The target is the preprotein translocase subunit SecB from Planococcaceae; the sequence shown may be only one domain of it.

Target sequence: MKDPVIKFKGYSIQQMIYQKVDSKEGSPSSKLNLSCGISEDMKFGKIIITVEFINSEVQILLTVEGLFDVKGVESKESIEEFLTVNGTAIVYPYVRSIMSMVSSLDSNNAIILPTINTTNFID

Starting binder, a 67-residue minibinder: DKFEFRIRLSIVVERFEDEDGEKVAIIRVRRIDKNGKEKTLELETNLSNKDAYRLGFRLLKELRRMQ

The predicted pose of the binder on its target:
Amino acid sequence: MKDPVIKFKGYSIQQMIYQKVDSKEGSPSSKLNLSCGISEDMKFGKIIITVEFINSEVQILLTVEGLFDVKGVESKESIEEFLTVNGTAIVYPYVRSIMSMVSSLDSNNAIILPTINTTNFID
Amino acid sequence: DKFEFRIRLSIVVERFEDEDGEKVAIIRVRRIDKNGKEKTLELETNLSNKDAYRLGFRLLKELRRMQ
Repeated sequence: MKDPVIKFKGYSIQQMIYQKVDSKEGSPSSKLNLSCGISEDMKFGKIIITVEFINSEVQILLTVEGLFDVKGVESKESIEEFLTVNGTAIVYPYVRSIMSMVSSLDSNNAIILPTINTTNFID
Repeated sequence: DKFEFRIRLSIVVERFEDEDGEKVAIIRVRRIDKNGKEKTLELETNLSNKDAYRLGFRLLKELRRMQ
């Protein structure tokens, strides 16, 4: 019998928090949680990935949910295995991309124009 | 639609300096199956964040096989 066929329907951001941390301490850490869900009629699958990243400057929390159509169903266990591996492989790169983009939004490379002496313009 | 969540997986990487000033990480992985049964592994490593996550995913696979 063939493996289930999953079709990615898209992802949505369920939560996104970017927050400056005032201080100091706490060890830098990161956390990834993954949940795999299956609808009662076994026609839909869902992958939820939450990533938390904390260092001395920022705390980022991101939760992304991916939805899938499922066909070729044998059992919930078969869907679960296939979706956890293959569904995660589809959704996780989006999570990486979003984390990379969010972490780069706060730039120390802002252009700081020099002060100018406008009295030199009117001589 | 209502979804039944049957597997939950977690990887935590926490970084610190040991007494000798070396940067180390603790990797903690956790798997909860459909029956609520939990399995965990924890280890200390000096791997980079990327390699620590890569190891964490491998450890999650090993937890699954230890049933």

Every structure here is a model, and every verdict on binding is a prediction drawn from the modelled interface, not a laboratory measurement.

## Round 1: F3S + E14A

The first round changes two residues on the binder's first strand, F3S + E14A, and the pair is predicted to bind more weakly than the starting design, which stays the incumbent. F3 lies across target I38, S39, F44, G45 and K46; S3 holds none of them steadily. E14 rests on target S29, while A14 touches K31. The binder also settles in a different pose. Losing a large aromatic from a partly greasy patch probably hurts, though the two mutations are not separated.

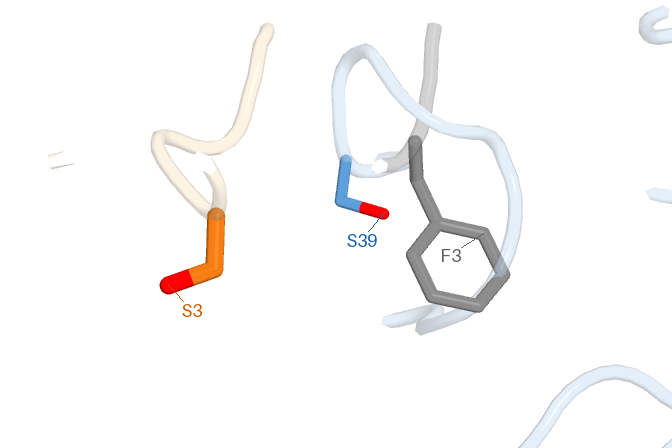
Close-up of F3S, with the old side chain in gray, the new one in orange and target residue S39 in blue; the old binder is laid onto the new pose. Here and below, any dashes link polar atoms that lie close in one sampled model; the text follows the consensus of the predictions, so the two can differ.

## Round 2: F5H + V12I

Still on strand 1, F5H + V12I is predicted to bind about as tightly as the incumbent, so nothing is carried forward. F5 packs against target S35, C36, G37, K46 and I48, and H5 keeps only a faint touch on C36. V12 and I12 both lie on target K31. So much lost packing with so little predicted cost is a puzzle, and the contacts don't resolve it.

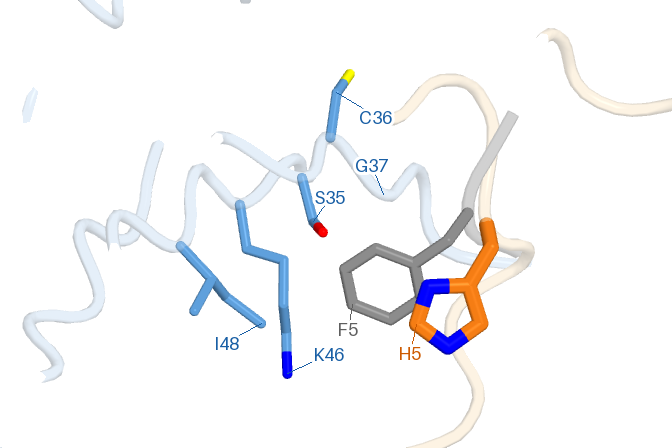
Close-up of F5H, with target residues S35, C36, G37, K46 and I48 drawn.

## Round 3: R6W + R8Y

Two strand arginines become aromatic in R6W + R8Y, and the predicted affinity hardly moves; the incumbent stays. R6 has a salt bridge with target E80 and packs on K76. W6 gives those up, packs on C36 and I38, and hydrogen-bonds to E80. Y8 gains packing on several target residues, including L34, C36 and F121, and a hydrogen bond to T88, where R8 had little. Elsewhere, F5 loses S35 and I7 loses its backbone hydrogen bond with C36. The gains may simply be offset by the losses.

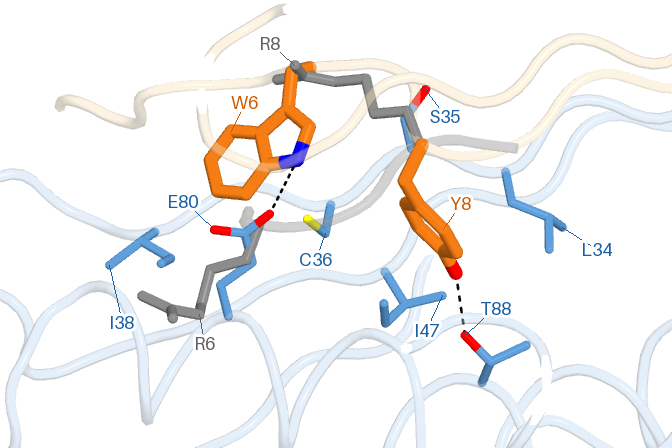
Close-up of R6W and R8Y, with target residues including L34, C36, I38, E80 and T88 drawn and the old binder laid onto the new pose.

## Round 4: F5Y + R15K

F5Y + R15K, a pair of conservative swaps on strand 1, is a poorer predicted binder than the incumbent, which is kept. Y5 still packs on target G37 and I48 and gains a hydrogen bond to K46, but it drops S35 and C36. K15 keeps R15's backbone hydrogen bonds to S27 and P28 and adds packing on P28. Lost packing at position 5 is a tempting explanation, but H5 lost more in round 2 without a predicted penalty, so the contacts leave this result open.

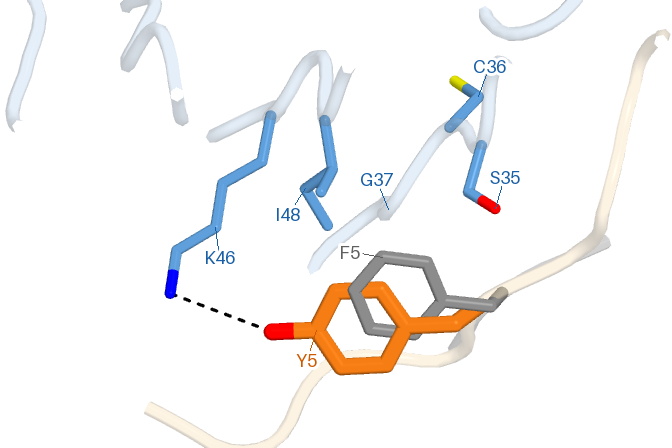
Close-up of F5Y, with target residues S35, C36, G37, K46 and I48 drawn.

## Round 5: F3Y + L9A

With F3Y + L9A, again on strand 1, affinity is expected to drop, and the incumbent stands. Y3 holds the same target residues as F3: I38, S39, F44, G45 and K46. A9 keeps the backbone hydrogen bond with target L34 but loses the packing on it, touching F121 instead. R6 also lets go of K76 and E80. The smaller side chain at position 9 may be what costs, since Y3 keeps its contacts, but the mutations were never tried apart.

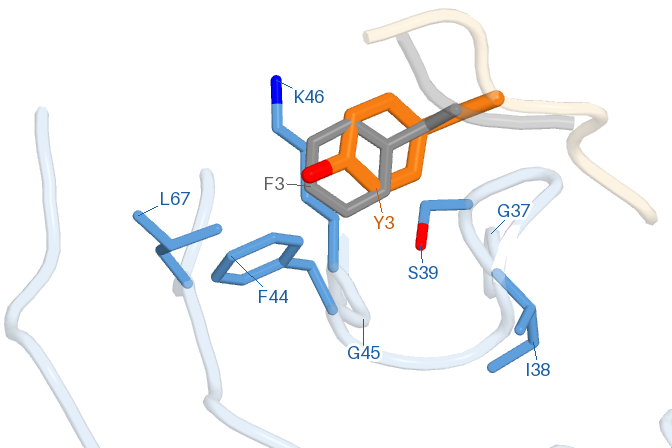
Close-up of F3Y, with target residues including I38, S39, F44, G45 and K46 drawn.

## Round 6: K50I + Y53I

The mutations now move to helix 1: K50I + Y53I is predicted to bind more tightly than the incumbent, and both are carried forward. K50 has no steady partner, whereas I50 packs on target F53, I112 and L113. Y53 packs on and hydrogen-bonds to target S30; I53 gives up that hydrogen bond, keeps the packing, and adds F53 and P114. Greasy side chains facing a largely greasy patch are a likely reason, with credit shared between the two.

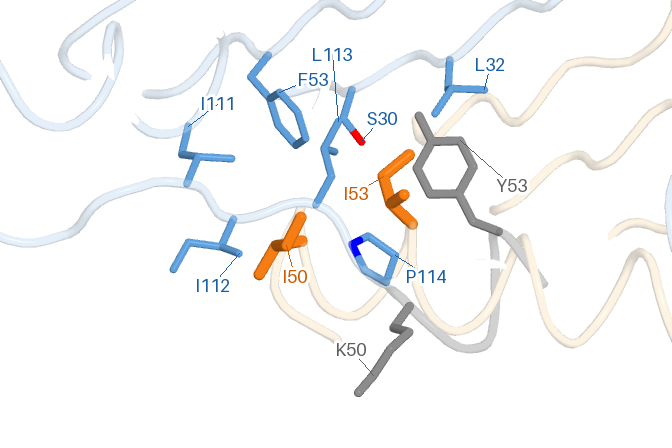
Close-up of K50I and Y53I, with target residues including S30, F53, I112, L113 and P114 drawn.

## Round 7: K34R + Q67H

K34R + Q67H, in two binder loops, leaves predicted binding about where it was, and the incumbent is unchanged. The backbone of K34 hydrogen-bonds to target D123; R34 loses that but forms a salt bridge with E81 and packs on E77. Q67 has only a light touch on D123, and H67 has no steady contact. Since the positive charge is retained and finds an acidic partner, one interaction may be standing in for another.

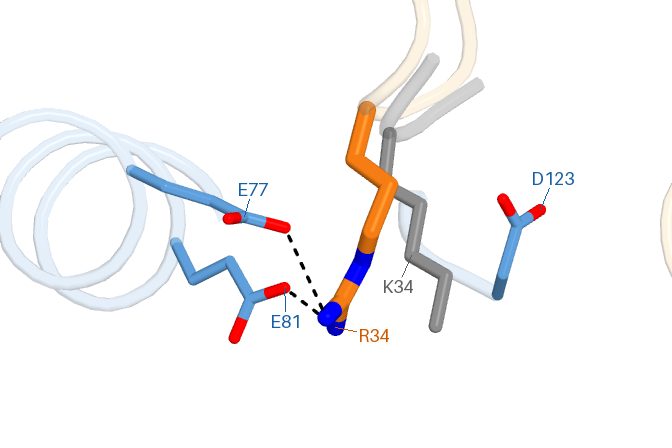
Close-up of K34R, with target residues E77, E81 and D123 drawn.

## Round 8: E4P + F5L

E4P + F5L, side by side on strand 1, is computed to be unfavorable, and the incumbent holds. E4 pairs through its backbone with target I38 and forms a salt bridge with K76. P4 loses both, and nearby K2 loses its backbone hydrogen bond with E40. L5 keeps K46 and I48 but not C36 or G37. Proline has no backbone N–H to offer and carries no charge, which probably explains part of the loss; F5L may add to it.

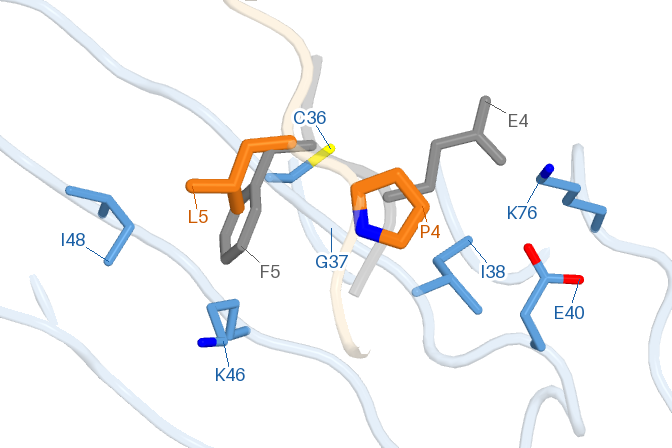
Close-up of E4P and F5L, with target residues including C36, I38, E40, K46 and K76 drawn.

## Round 9: S10I + R54W

One mutation on strand 1 and one on helix 1, S10I + R54W, together make a poorer predicted binder, so neither is kept. S10 packs on target N33; I10 only grazes K31, L32 and N33. W54 packs on P114, just as R54 does. Meanwhile I50 loses L113 and I53 loses F53. A greasy side chain beside polar N33 may be a poor match, but the tryptophan cannot be ruled out as the cause.

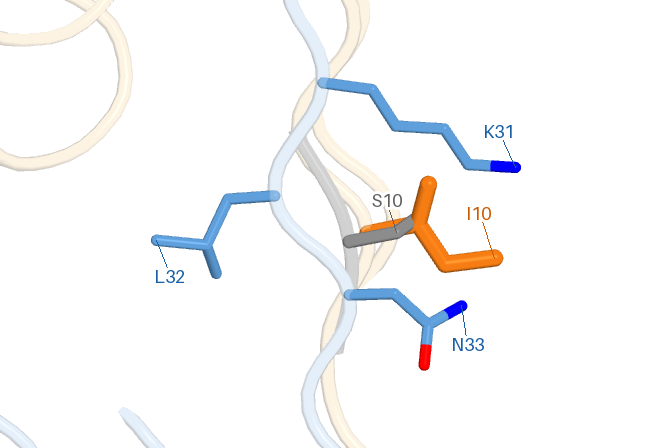
Close-up of S10I, with target residues K31, L32 and N33 drawn.

## Round 10: R6F + R15S

R6F + R15S replaces two strand arginines and is expected to enhance affinity; both mutations join the incumbent. R6 has a salt bridge with target E80. F6 gives that up and packs on C36, G37, I38, E80 and L83, keeping the backbone hydrogen bond with C36. S15 retains R15's contacts with S27 and P28. The likely gain is an aromatic against greasy neighbors. W6 in round 3 also packed on C36 and I38 without a net benefit, but it did not reach L83 and came with R8Y.

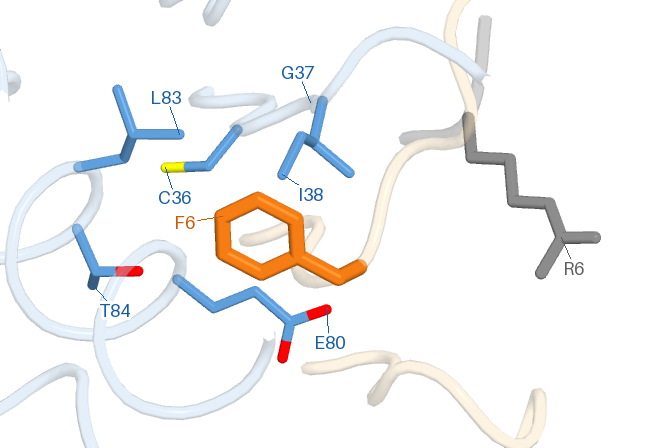
Close-up of R6F, with target residues including C36, G37, I38, E80 and L83 drawn and the old binder laid onto the new pose.

## Round 11: E4D + N49H

E4D on strand 1 plus N49H on helix 1 is a better predicted binder than the incumbent, and both go forward. D4 keeps the backbone pairing with target I38 but loses the salt bridge with K76 and sits near E40, a like charge. N49 hydrogen-bonds to target S30; H49 does too, and also packs on P28, S29, S30 and F53. The histidine's added packing looks the likelier source of the gain, though no round isolates it.

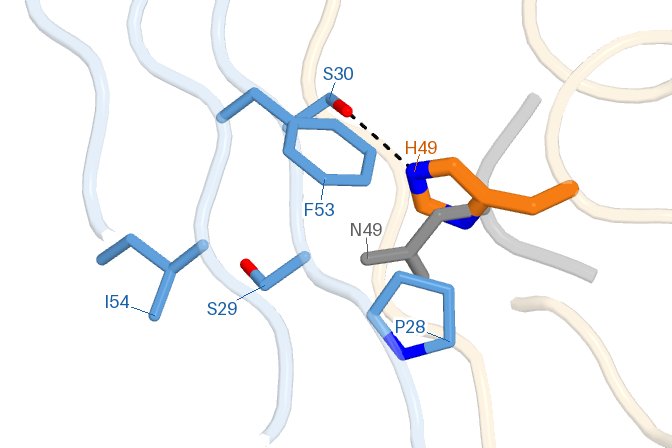
Close-up of N49H, with target residues including P28, S29, S30 and F53 drawn.

## Round 12: R8N + V12A

Back on strand 1, R8N + V12A is predicted to bind about as well as the incumbent, which remains in place. R8 scarcely meets target L34 and S35, while N8 hydrogen-bonds to N33 and S35. V12 packs on K31, and the smaller A12 merely brushes S30 and K31. New polar contacts may be balancing lost packing.

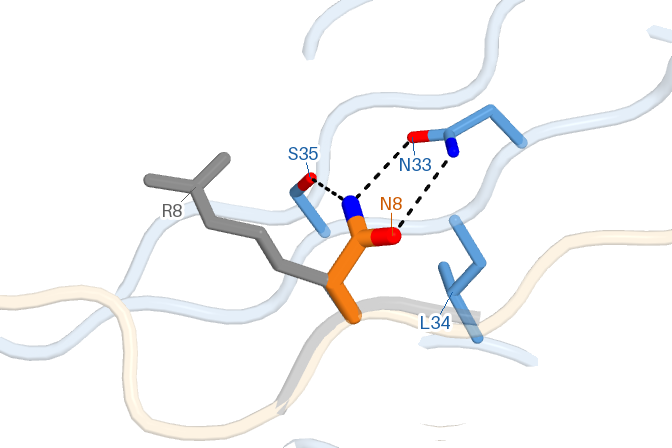
Close-up of R8N, with target residues N33, L34 and S35 drawn.

## Round 13: F3M + F5W

F3M + F5W alters two strand aromatics at once and is predicted to bind more weakly; the incumbent is retained. M3 keeps only target F44 from the patch F3 covers. W5 leaves S35, C36 and I48 and spreads over G37, I38, S39, F44, G45, K46 and L67, taking over much of F3's ground. The whole pose shifts, perhaps because tryptophan is too bulky for the old arrangement, so the two effects cannot be told apart.

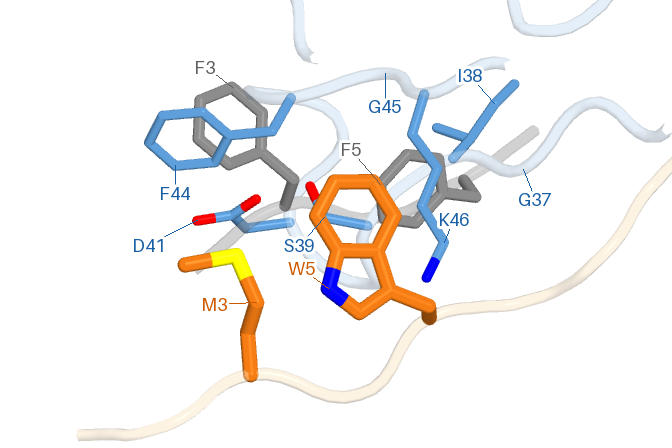
Close-up of F3M and F5W, with target residues including G37, I38, S39, F44 and K46 drawn and the old binder laid onto the new pose.

## Round 14: F3N + E17Y

Position 3 changes again in F3N + E17Y, and the computed verdict is unfavorable, leaving the incumbent as it was. F3's broad packing on target I38, S39, F44, G45 and K46 shrinks to a slight touch on F44. Y17 gains packing on P28, where E17 only grazed S27. The pose moves as well. Asparagine is smaller and polar, so it probably cannot replace phenylalanine on this patch, and the new tyrosine contact does not make up the difference.

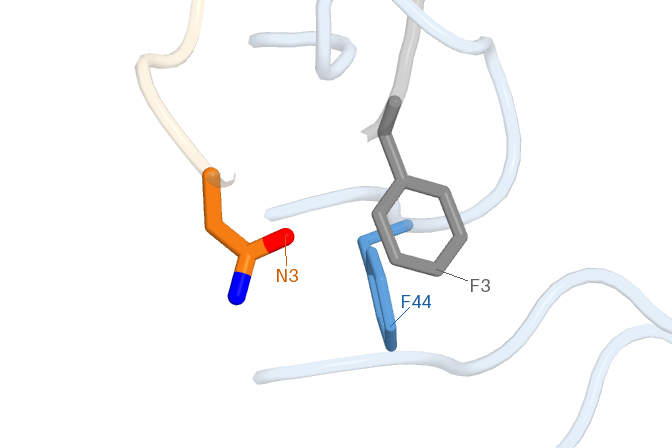
Close-up of F3N, with target residue F44 drawn and the old binder laid onto the new pose.

## Round 15: F6A + S15G

F6A + S15G trims two strand side chains and is predicted to bind far more weakly than the incumbent, which stays. A6 keeps its backbone hydrogen bond with target C36 and some packing on E80, but loses C36, G37, I38 and L83 as packing partners. G15 keeps its backbone pairing with P28 and loses the packing there. H49 and I53 also each drop a contact. The lost aromatic bulk at position 6 is a likely major cause, with some share possible for glycine.

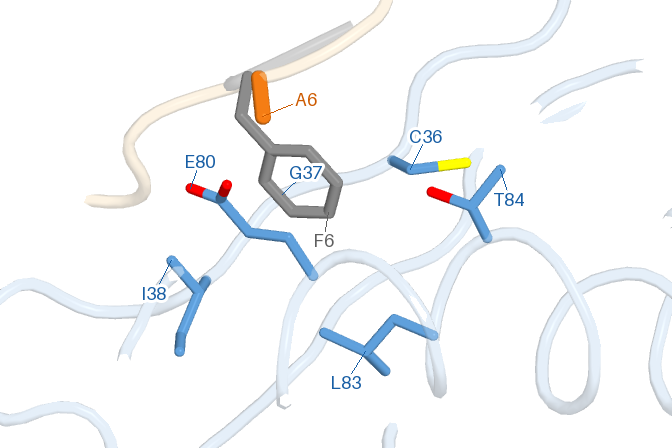
Close-up of F6A, with target residues including C36, G37, I38, E80 and L83 drawn.

## Round 16: I7V + K34R

I7V + K34R makes two mild swaps, one on strand 1 and one in a loop, and predicted affinity stays level; the incumbent is unchanged. V7 keeps both the backbone hydrogen bond and the packing on target C36. R34 preserves K34's salt bridge with E80, though it also sits near K76, a like charge. Similar side chains making similar contacts fit a flat result.

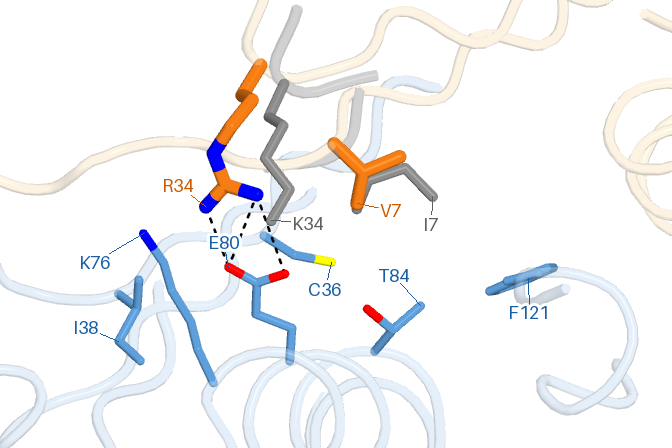
Close-up of I7V and K34R, with target residues including C36, K76, E80 and F121 drawn.

## Round 17: F3N + K61T

F3N returns with a new partner on helix 1, as F3N + K61T, and this pair too is expected to reduce affinity. The incumbent stays. N3 has no steady target contact, and T61 loses the packing K61 makes on target N120. The pose differs again. F3N has now fared poorly beside two different partners, which strengthens the inference that position 3 needs its large aromatic, without quite isolating it.

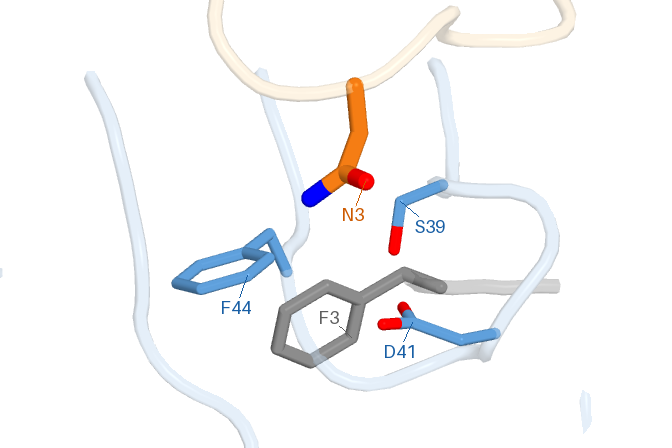
Close-up of F3N, with target residues S39, D41 and F44 drawn and the old binder laid onto the new pose.

## Round 18: K2L + S15N

K2L + S15N, near the two ends of the binder's edge strand, is a far poorer predicted binder, and the incumbent is kept. K2 pairs through its backbone with target E40 and packs on it; L2 has no steady contact. S15 pairs with P28, while N15 pairs with S30 instead. With the pose changed, the pairing appears to have slipped. Leucine also removes a positive charge beside acidic E40, but blame cannot be divided.

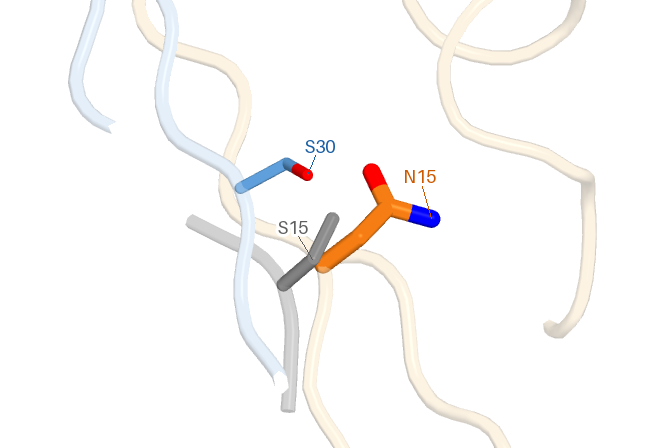
Close-up of S15N, with target residue S30 drawn and the old binder laid onto the new pose.

## Round 19: R31F + I53Y

R31F on strand 2 with I53Y on helix 1 is predicted to bind far more weakly, so the incumbent stands. R31 forms a salt bridge with target D123 and hydrogen-bonds to the backbone of F121; F31 makes neither. Y53 still packs on S30 and L32 but loses P114. Phenylalanine cannot replace arginine's charge, a probable large part of the loss, while the return of tyrosine may add to it.

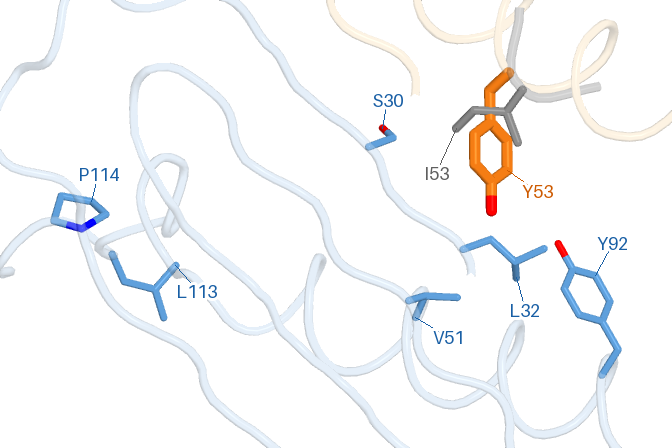
Close-up of I53Y, with target residues including S30, L32, L113 and P114 drawn.

## The best design

The best design is the incumbent from round 11, carrying E4D, R6F, R15S, N49H, K50I and Y53I. It is predicted to bind far more tightly than the starting design.

Final binder: DKFDFFIRLSIVVESFEDEDGEKVAIIRVRRIDKNGKEKTLELETNLSHIDAIRLGFRLLKELRRMQ

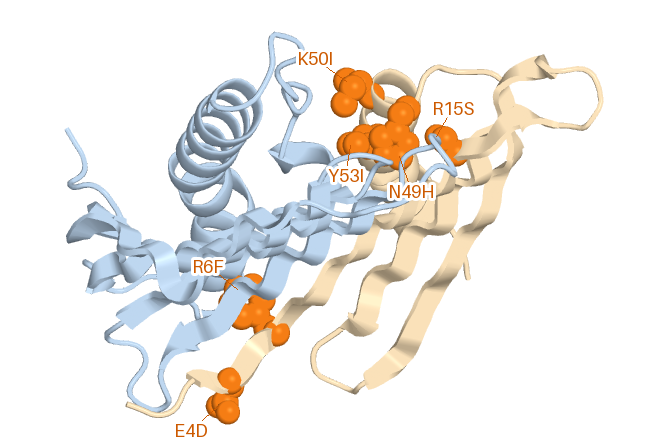
The whole final complex, with the target in pale blue, the binder in pale orange, and the side chains that differ from the start shown as orange spheres.

## What this target wants from a binder

The predictions favor a binder whose first strand pairs, backbone to backbone, with the target strand from about P28 to I38. Proline at position 4 removes one of those links, and the pair containing it fares worse.

Along that strand, position 3 favors a large aromatic over I38, S39, F44, G45 and K46: serine, asparagine and methionine all appear in weaker pairs. Tyrosine does too, but it keeps the contacts and came with L9A, so it remains unsettled. Position 6 favors phenylalanine against C36, G37, I38 and L83; alanine there accompanies a large predicted loss. Position 5 is less clear, since histidine is tolerated while pairs with tyrosine, leucine or tryptophan fare worse. Leucine at position 9 is probably worth keeping for L34.

Positions 8 and 12 look forgiving, as do valine at 7 and arginine at 34. At position 15, serine sits in the best design, while the pairs with glycine and asparagine do much worse, each beside another suspect change.

On helix 1, the predictions favor histidine at 49, near P28, S30 and F53, and isoleucine at 53, near S30, L32 and P114. Isoleucine at 50 arrived in a favorable pair but has no steady contact in the final model, so its value is uncertain. On strand 2, arginine at 31 is best kept for D123 and F121.

The things to avoid are small or polar side chains at positions 3 and 6, loss of the positive charge facing D123, and changes that shift the strand pairing. Most of these lessons come from paired mutations, so single changes would be the natural next test.